# Side-chain preferences of a minibinder against a DUF3783 protein

The target is a DUF3783 domain-containing protein from Oscillospiraceae: MEGTLLLFGYDQLPVILAAEAAVRPFGGKLQVVGPRSCGLTLGQLAAGASAPPDAAPVALGGQMAVLCGLDRHVDDLIPALQKAGILCPKAVLTETNRSWTPSALLAELHRERTALKRRG

The starting design is an 84-residue minibinder: MRGKRIRLNGEPFLEAETPEEYLAEFRRNRRLRRAFRASLRAAGLLRDDEPESPEALERYIEPFARFLRAMDPGPEVDINEPPD

In silico complex, binder last:
């Protein structure tokens, strides 16, 4: 898997351009995921799969970014994405979550943020 | 790329089948080029002294092609023209 940033819930050109520019120095490409493809797993999306044209759209209900094959760059890439205006929850693609849907991952990220706030 | 749509100022504007068709429209359509340039500026990807010129089209081809690749497959995307 080559370096890919999966971006969910964005449809405005300036932020898409800024995200693409932020990931490119790290050898990554941007893939903007539309609602019709949110029925696929994260692993399928990272591999470049897309839903058929007649797939039912999934309302994700939020914004999210998933770093695929970019693990060694996380410490530099996260700040670059934040500077570019990408402030949504972010995750790394793992062997565990590659079988999840985008909705399942977003729900998990929201739970993690709640748990972290409780611990301090 | 099939069925992808670009909205301009929130209105349906461009739907094409191939990257070549999108690029051909980009070359022909001054409104699309102006709106795309404004998006590059809003994203911080143009220098403050970058001239705004119709002859600058070639500078924007590669960024536009990268956008098309990132959008395929993807949602409809809004592009907004600058005021005036």
């Amino acid at each position: 898997m080559e370096g890919t940033l999966l971006l969910f819930g964005y449809d405005q050109l300036p932020v898409i351009l800024a995200a693409e520019a932020a990931v490119r120095p790290f050898g990554g490409k941007l893939q903007v995921v539309g609602p019709r493809s949110c029925g696929l797993t994260l692993g399928q999306l990272a591999a470049g799969a897309s839903a058929p044209p007649d797939a039912a759209p999934v309302a994700l209900g939020g914004q999210m970014a998933v770093l695929c094959g970019l693990d060694r760059h996380v410490d530099d890439l996260i700040p670059a994405l934040q500077k570019a205006g990408i402030l949504c929850p972010k995750a790394v693609l793992t062997e565990t979550n590659r079988s999840w849907t985008p909705s399942a991952l977003l729900a998990e990220l929201h739970r993690e943020r709640t748990a972290l706030k409780r611990r301090g | 790329m099939r069925g992808k749509r670009i909205r301009l100022n929130g209105e349906p504007f461009l739907e094409a089948e191939t990257p070549e068709e999108y690029l051909a429209e980009f070359r022909r359509n001054r409104r699309l080029r102006r709106a795309f340039r404004a998006s590059l500026r809003a994203a911080g990807l143009l220098r403050d002294d970058e001239p705004e010129s119709p002859e600058a089209l070639e500078r924007y081809i590669e960024p536009f092609a990268r956008f098309l690749r990132a959008m395929d497959p993807g949602p409809e995307v809004d592009i907004n023209e600058p005021p005036d």

The site includes a target helix that presents nonpolar Leu13, Pro14, Ile16, Leu17 and Ala18, followed by charged Glu20 and Arg24. Binder helices 2 and 3 cover this surface. Binder strand 3 runs alongside target Asp11 to Leu13, and the preceding loop lies near target Gln31 to Gly34. All structures and binding effects here are computed estimates, presumably reasonable but not measured.

Each step mutates the best design so far, initially the starting design, and is judged against it. Mutations are carried forward only where stated.

## Helix 2 and strand 3

Step 1 combines Phe36Val and Leu40Met. Binder Phe36 rests against target Leu13 and Leu17, and Leu40 also meets Leu17. The pair produces far looser predicted binding. Val36 reaches only Leu13 and Met40 merely grazes Leu17, although binder Phe67 gains contact with target Ile16. Poorer coverage of Leu17 is a plausible cause.

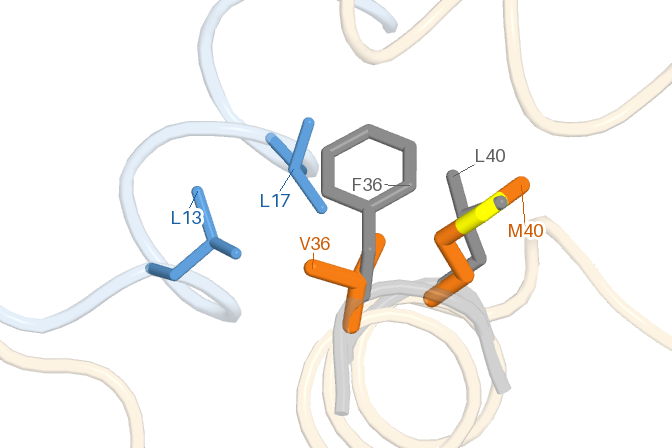
Phe36Val and Leu40Met beside target Leu13 and Leu17, with old side chains gray, new ones orange and target residues blue. Dashes in these pictures mark polar contacts in a single prediction; the description keeps to bonds found in a majority of the models.

Step 2 introduces Val77Asn and Asp78His. Binder Val77 contacts target Leu13 and Ile16, while Asp78 forms backbone hydrogen bonds with target Asp11 and Leu13 and also bonds to Gln12. These mutations are predicted to render the binder far less potent. No reliable pose emerges, possibly because polar asparagine suits the nonpolar patch poorly, though the histidine may contribute.

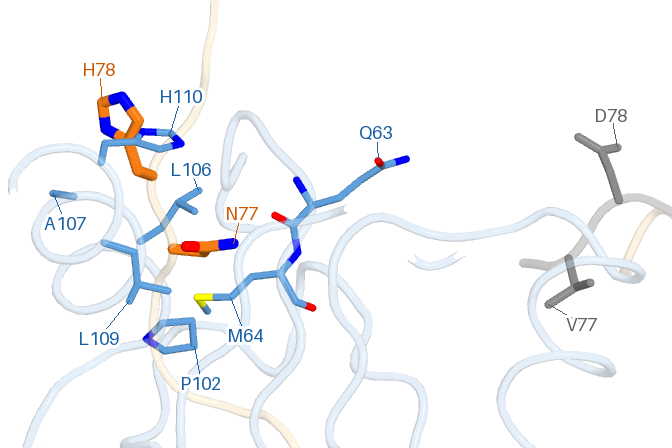
Val77Asn and Asp78His, overlaid on the earlier pose, with target Gln63, Met64, Leu106 and His110.

Step 3 makes Asp78Thr, replacing an acid that bonds to target Gln12 and lies near the like-charged target Asp11. Modeling suggests that the binder roughly retains its affinity, and the mutation is not kept. Thr78 preserves the backbone bonds but loses the bond to Gln12, a loss that relief of charge repulsion may offset.

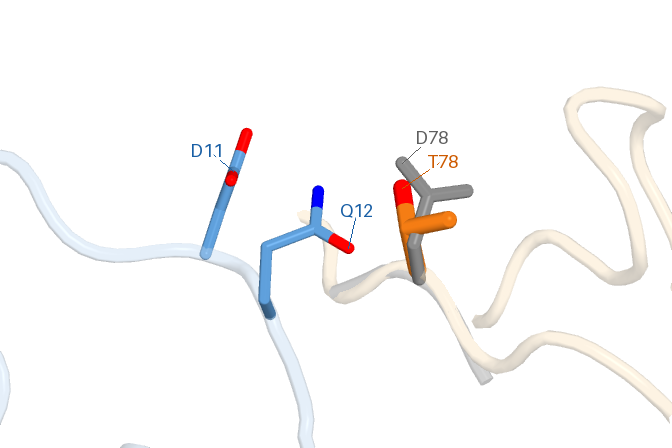
Asp78Thr beside target Asp11 and Gln12.

Step 4, Phe36Tyr, adds a hydroxyl to the ring covering target Leu13 and Leu17. This binder is expected to bind far less avidly than the best design so far. Its placement becomes uncertain, perhaps because the hydroxyl finds neither room nor a polar partner among the leucines.

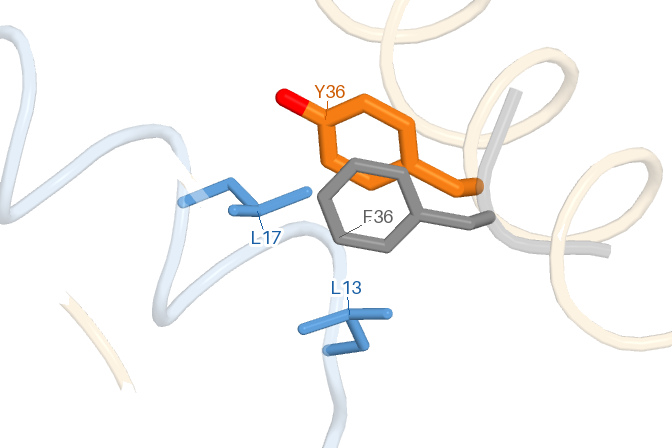
Phe36Tyr, overlaid on the earlier pose, with target Leu13 and Leu17.

## The two helices and their neighboring segments

Step 5 pairs Arg66Asn with Glu76Tyr. Binder Arg66 lies against target Glu20 and Arg24, forming a salt bridge with the former, while Glu76 only brushes target Asp11. The variant's predicted engagement with the target fades. Asn66 hardly reaches either partner, and Tyr76 remains peripheral. Losing the salt bridge probably outweighs any relief of repulsion from Arg24.

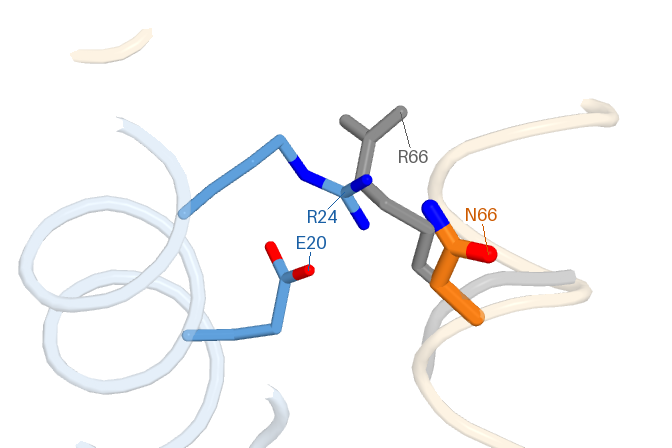
Arg66Asn beside target Glu20 and Arg24.

Step 6 combines Phe67Asp, Met71Phe and Pro73Gln. Binder Phe67, in helix 3, touches target Leu13. In the following loop, Met71 has no consistent partner, and Pro73 meets target Ser50 and bonds through its backbone to Gln31. Incorporating these mutations is predicted to reduce affinity sharply. No dependable arrangement results; placing a charge near Leu13 is one possible cause.

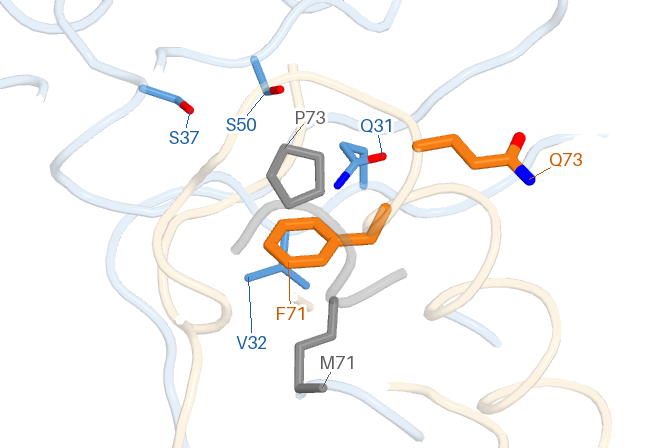
Pro73Gln and Met71Phe, overlaid on the earlier pose, with target Gln31, Val32, Ser37 and Ser50.

Step 7 makes the loop mutations Leu45Ile and Gly74Asn. Binder Leu45 covers target Leu17 and Ala21, whereas Gly74 skims target Val32 and Gly34. Together they produce much looser modeled binding. The pose is unresolved. Isoleucine's branching may fit poorly, or the other loop may need glycine's flexibility.

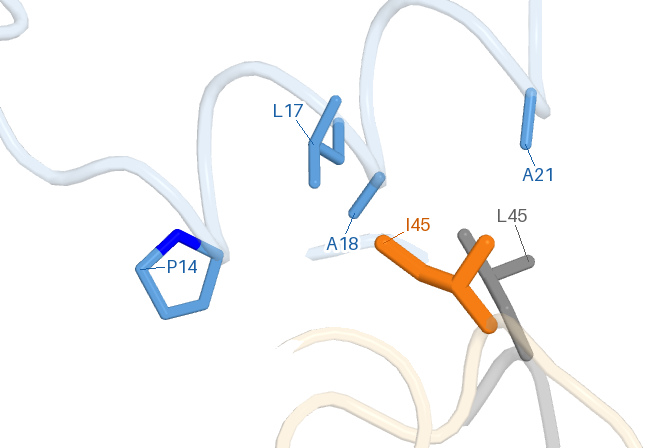
Leu45Ile with target Pro14, Leu17, Ala18 and Ala21.

Step 8, Phe67His, changes only the helix 3 ring that touches target Leu13. By prediction, it renders the binder far less potent. The complex cannot be placed with confidence, suggesting that a polar ring is a poor substitute for a hydrophobic side chain here.

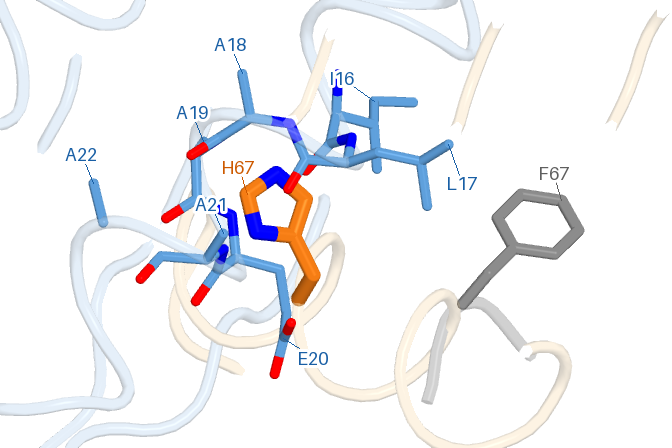
Phe67His, overlaid on the earlier pose, with target Ile16 through Ala22.

Step 9 introduces Phe67Arg and Glu76Arg, at the same Leu13 contact and at the fringe near target Asp11. Modeling suggests that the binder loses much of its affinity. No trustworthy pose is found, consistent with position 67 disfavoring charge of either sign, although neither mutation is isolated.

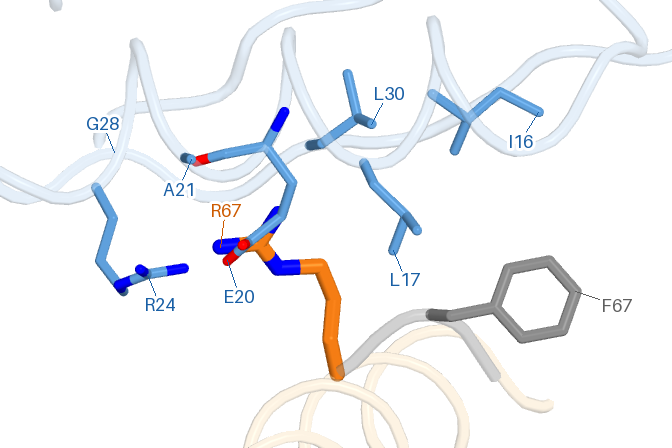
Phe67Arg, overlaid on the earlier pose, with target Ile16, Leu17, Glu20 and Arg24.

Step 10 combines Ala42Arg, Ala70Thr and Glu76Gln. Binder Ala42 touches target Pro14, Ala70 sits against target Leu30 with backbone bonds to Gln31 and Val32, and Glu76 is peripheral. The variant is expected to bind much less avidly. Its contacts cannot be assigned, but a branched residue at position 70 might obstruct the close approach of the backbones.

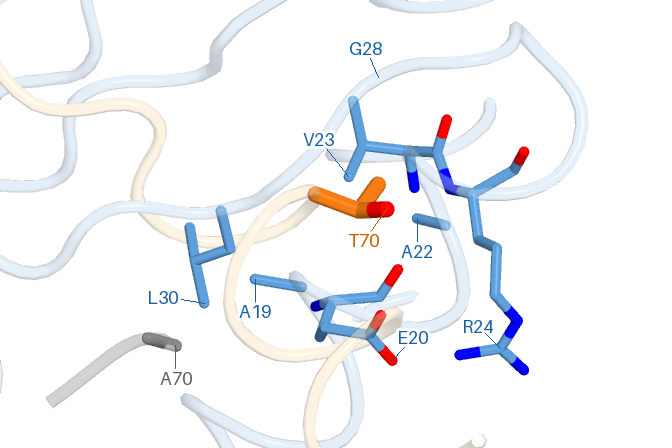
Ala70Thr, overlaid on the earlier pose, with target Glu20, Val23, Arg24 and Leu30.

Step 11 pairs Arg2Ser, at a residue that grazes target Pro53, with Phe36Val, over target Leu13 and Leu17. Predicted engagement fades markedly. Ser2 stays marginal and Val36 scarcely reaches Leu13, while binder Phe67 again picks up target Ile16. Together with step 1, this suggests that valine is too small, though it is never tested alone.

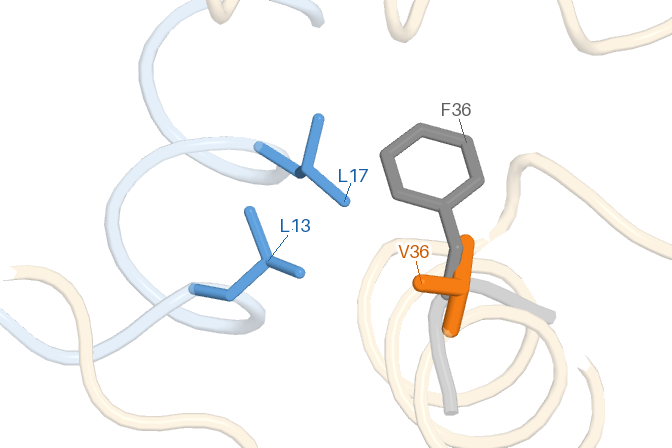
Phe36Val beside target Leu13 and Leu17.

Step 12, Ala43Ile, enlarges a helix 2 residue facing target Pro14 and Ala18. Incorporating it greatly reduces computed affinity. Ile43 adds target Leu17 to its contacts, and binder Phe67 gains target Ile16, but binder Ala42 and Leu45 lose target Pro14 and Ala21, respectively. The added bulk appears to lever neighboring residues away.

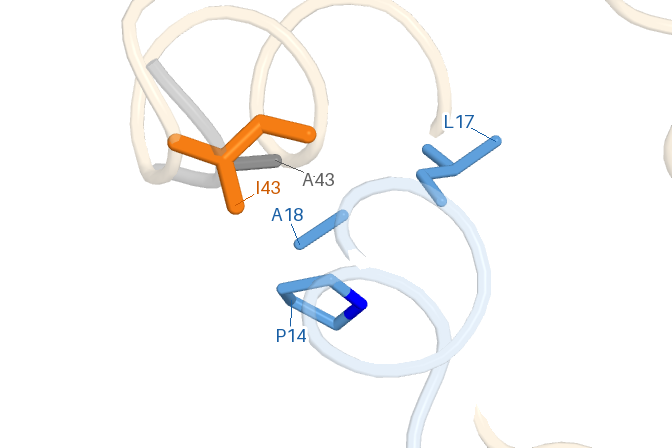
Ala43Ile beside target Pro14, Leu17 and Ala18.

Step 13 makes Ala42Gly and Ala70Glu, replacing the alanines at target Pro14 and along target Leu30 to Val32. The pair produces far looser predicted binding. The pose shifts: Gly42 has no stable contact, and Glu70 trades its backbone bonds for hydrogen bonds to target Gly34 and Ser37. Binder Phe64 and Phe67 gain nonpolar contacts, but Arg66 loses its salt bridge and Leu45 leaves target Ala21. The new interactions apparently cannot replace the old.

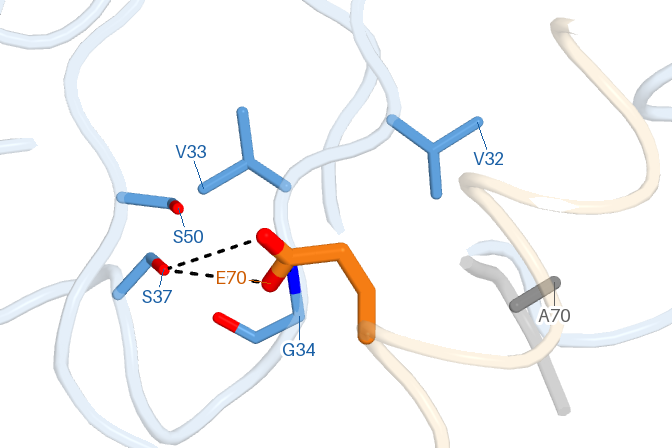
Ala70Glu, with the earlier binder overlaid on the new pose, near target Val32, Val33, Gly34, Ser37 and Ser50.

Step 14, Phe67Ile, puts a branched aliphatic side chain in place of the ring touching target Leu13. It is predicted to render the binder more potent, and the variant becomes the best design so far. Ile67 contacts target Leu13, Ile16, Leu17 and Glu20. Unlike aspartate, histidine or arginine, isoleucine keeps the position hydrophobic, and it probably fits the helix surface better than a flat ring.

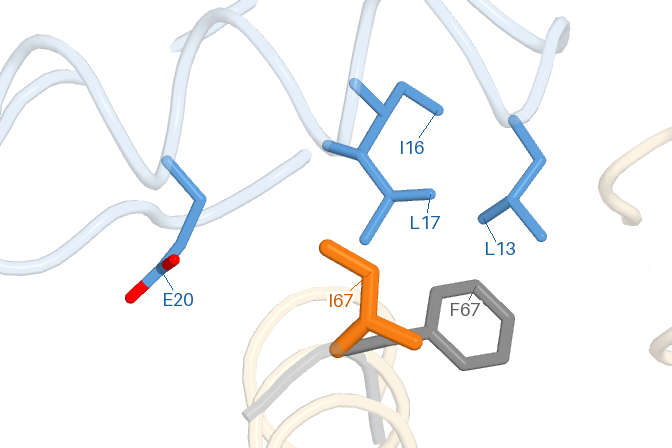
Phe67Ile beside target Leu13, Ile16, Leu17 and Glu20.

Step 15 adds Ser39Gly and Ala70Ile. Binder Ser39 lies against target Leu13 and Pro14, and Ala70 adjoins the target strand at Leu30. Modeling suggests a large loss of affinity. Gly39 makes only glancing contacts, while Ile70 touches target Leu30 and Val32 without the former backbone bonds. Binder Ile67 loses target Ile16 and Glu20, and binder Pro73 its bond to Gln31. Bulk at position 70 may separate the chains, and glycine may destabilize helix 2.

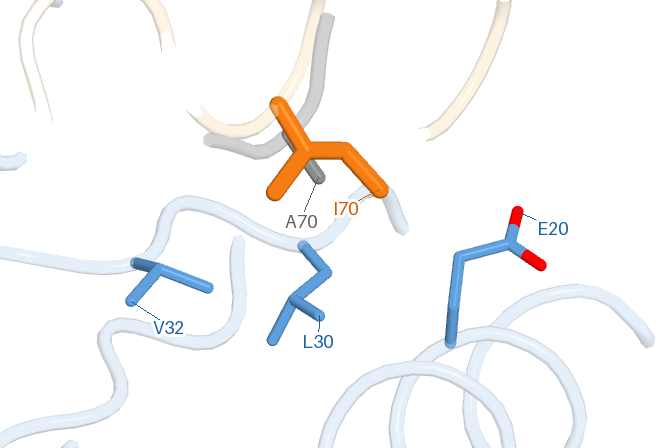
Ala70Ile beside target Glu20, Leu30 and Val32.

Step 16 combines Arg2Ile, at the edge near target Pro53, with Leu40Tyr, over target Leu17. This binder is expected to bind less avidly than the best design so far. Ile2 stays marginal and Tyr40 still meets Leu17. Binder Met71 gains target Val32, but Ile67 loses target Leu13 and Pro73 its bond to target Gln31. The larger ring may disturb how the helices sit.

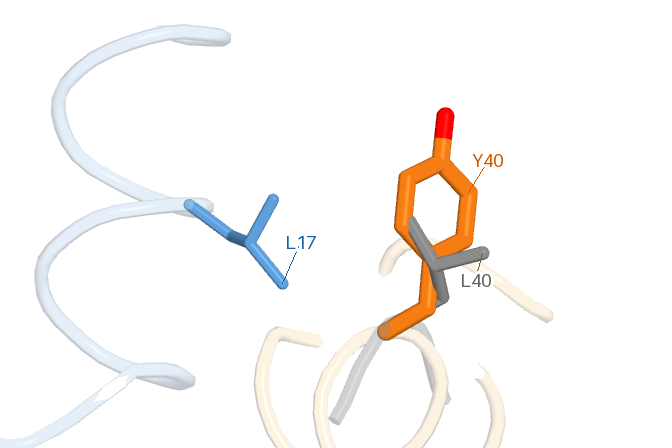
Leu40Tyr beside target Leu17.

## The loops and the interface rim

Step 17 makes Leu45Ala and Gly74Thr, altering the leucine over target Leu17 and Ala21 and the glycine near target Val32 and Gly34. Modeled engagement fades steeply. As in step 7, no pose is convincing, so lost nonpolar contact cannot be distinguished from loop strain.

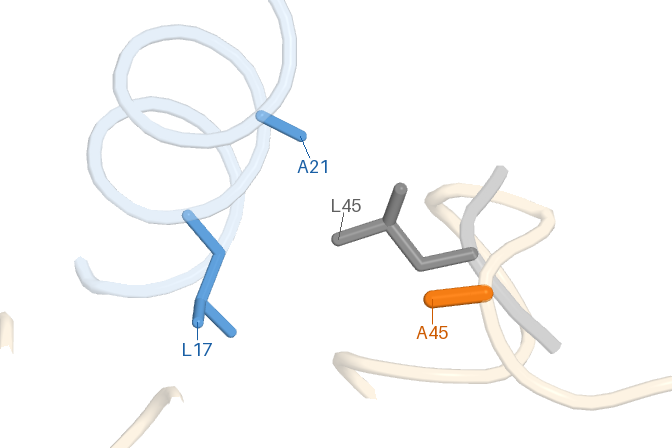
Leu45Ala, overlaid on the earlier pose, with target Leu17 and Ala21.

Step 18 combines Asp72Glu, Pro75Gln and Asp78Val. Binder Asp72 brushes target Gln31, Pro75 rests on target Val32 and Gly34, and Asp78 bonds to target Gln12 and the flanking backbone. Incorporating these mutations boosts predicted affinity, and all three are carried forward. Glu72 contacts target Val33 and Ser50 and hydrogen-bonds to Ser37 and the Gly34 backbone. Gln75 bonds to the target Val32 backbone, and Val78 keeps the backbone pairing while resting against Gln12. Binder Arg66 regains packing against target Glu20, although target Gln31 loses its bonds to binder Ala70 and Pro73, and Pro73 leaves Ser50. The reach of the longer polar side chains plausibly helps, but no mutation can be credited alone.

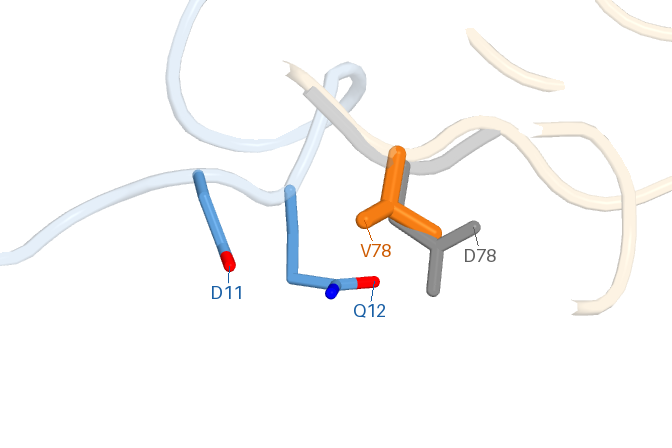
Asp78Val beside target Asp11 and Gln12.

Step 19 pairs Ala42Glu with Pro63Arg. Binder Ala42 touches target Pro14, and Pro63, in helix 3, grazes target Leu17. The pair produces tighter predicted binding than the best design so far and is kept. Glu42 still meets Pro14, while Arg63 only skims target Glu20 and Ala21. These contacts do not explain the gain, though attraction to Glu20 or removal of a helical proline could contribute.

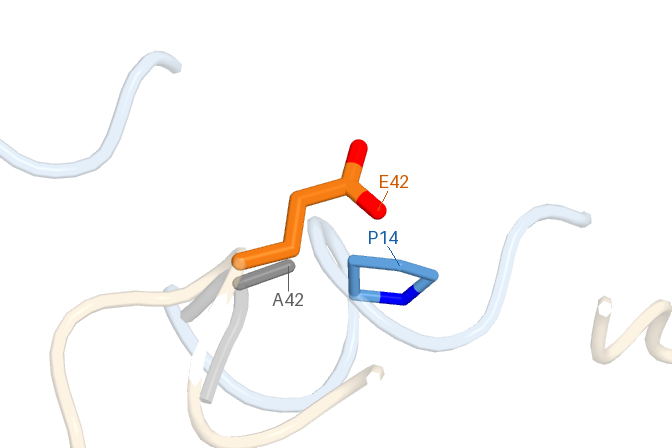
Ala42Glu beside target Pro14.

## The whole interface

The best design overall carries Ala42Glu, Pro63Arg, Phe67Ile, Asp72Glu, Pro75Gln and Asp78Val: MRGKRIRLNGEPFLEAETPEEYLAEFRRNRRLRRAFRASLREAGLLRDDEPESPEALERYIERFARILRAMEPGQEVVINEPPD

It is predicted to bind far better than the starting design, and its interface is modeled with confidence.

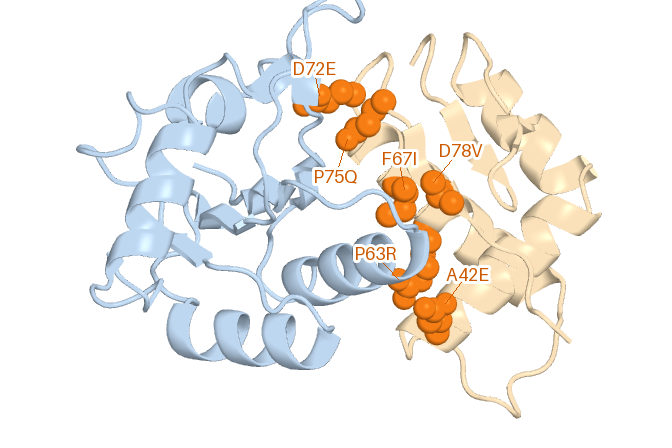
The final complex, with the target pale blue, the binder pale orange and side chains that differ from the start as orange spheres.

The predictions favor closely fitted nonpolar coverage of target Leu13, Ile16 and Leu17, supplied by binder Phe36, Leu40, Leu45, Ile67, Val77 and Ile79. Isoleucine at position 67 is the only improvement shown in isolation. Small residues appear best at binder positions 43 and 70, where the chains approach closely, whereas position 78 bonds through its backbone and accommodates aspartate, threonine or valine.

Around this core, the favored design keeps the salt bridge from binder Arg66 to target Glu20 and extends long polar side chains from positions 72 and 75 toward target Val32, Gly34 and Ser37. The predictions argue against polar or charged residues at position 67, tyrosine at 36 and bulk at 43. Less directly, because the mutations come in combination, they also disfavor shrinking Phe36, enlarging Ala70, placing glycine in helix 2, making Val77 polar, or replacing Leu45 and Gly74 together.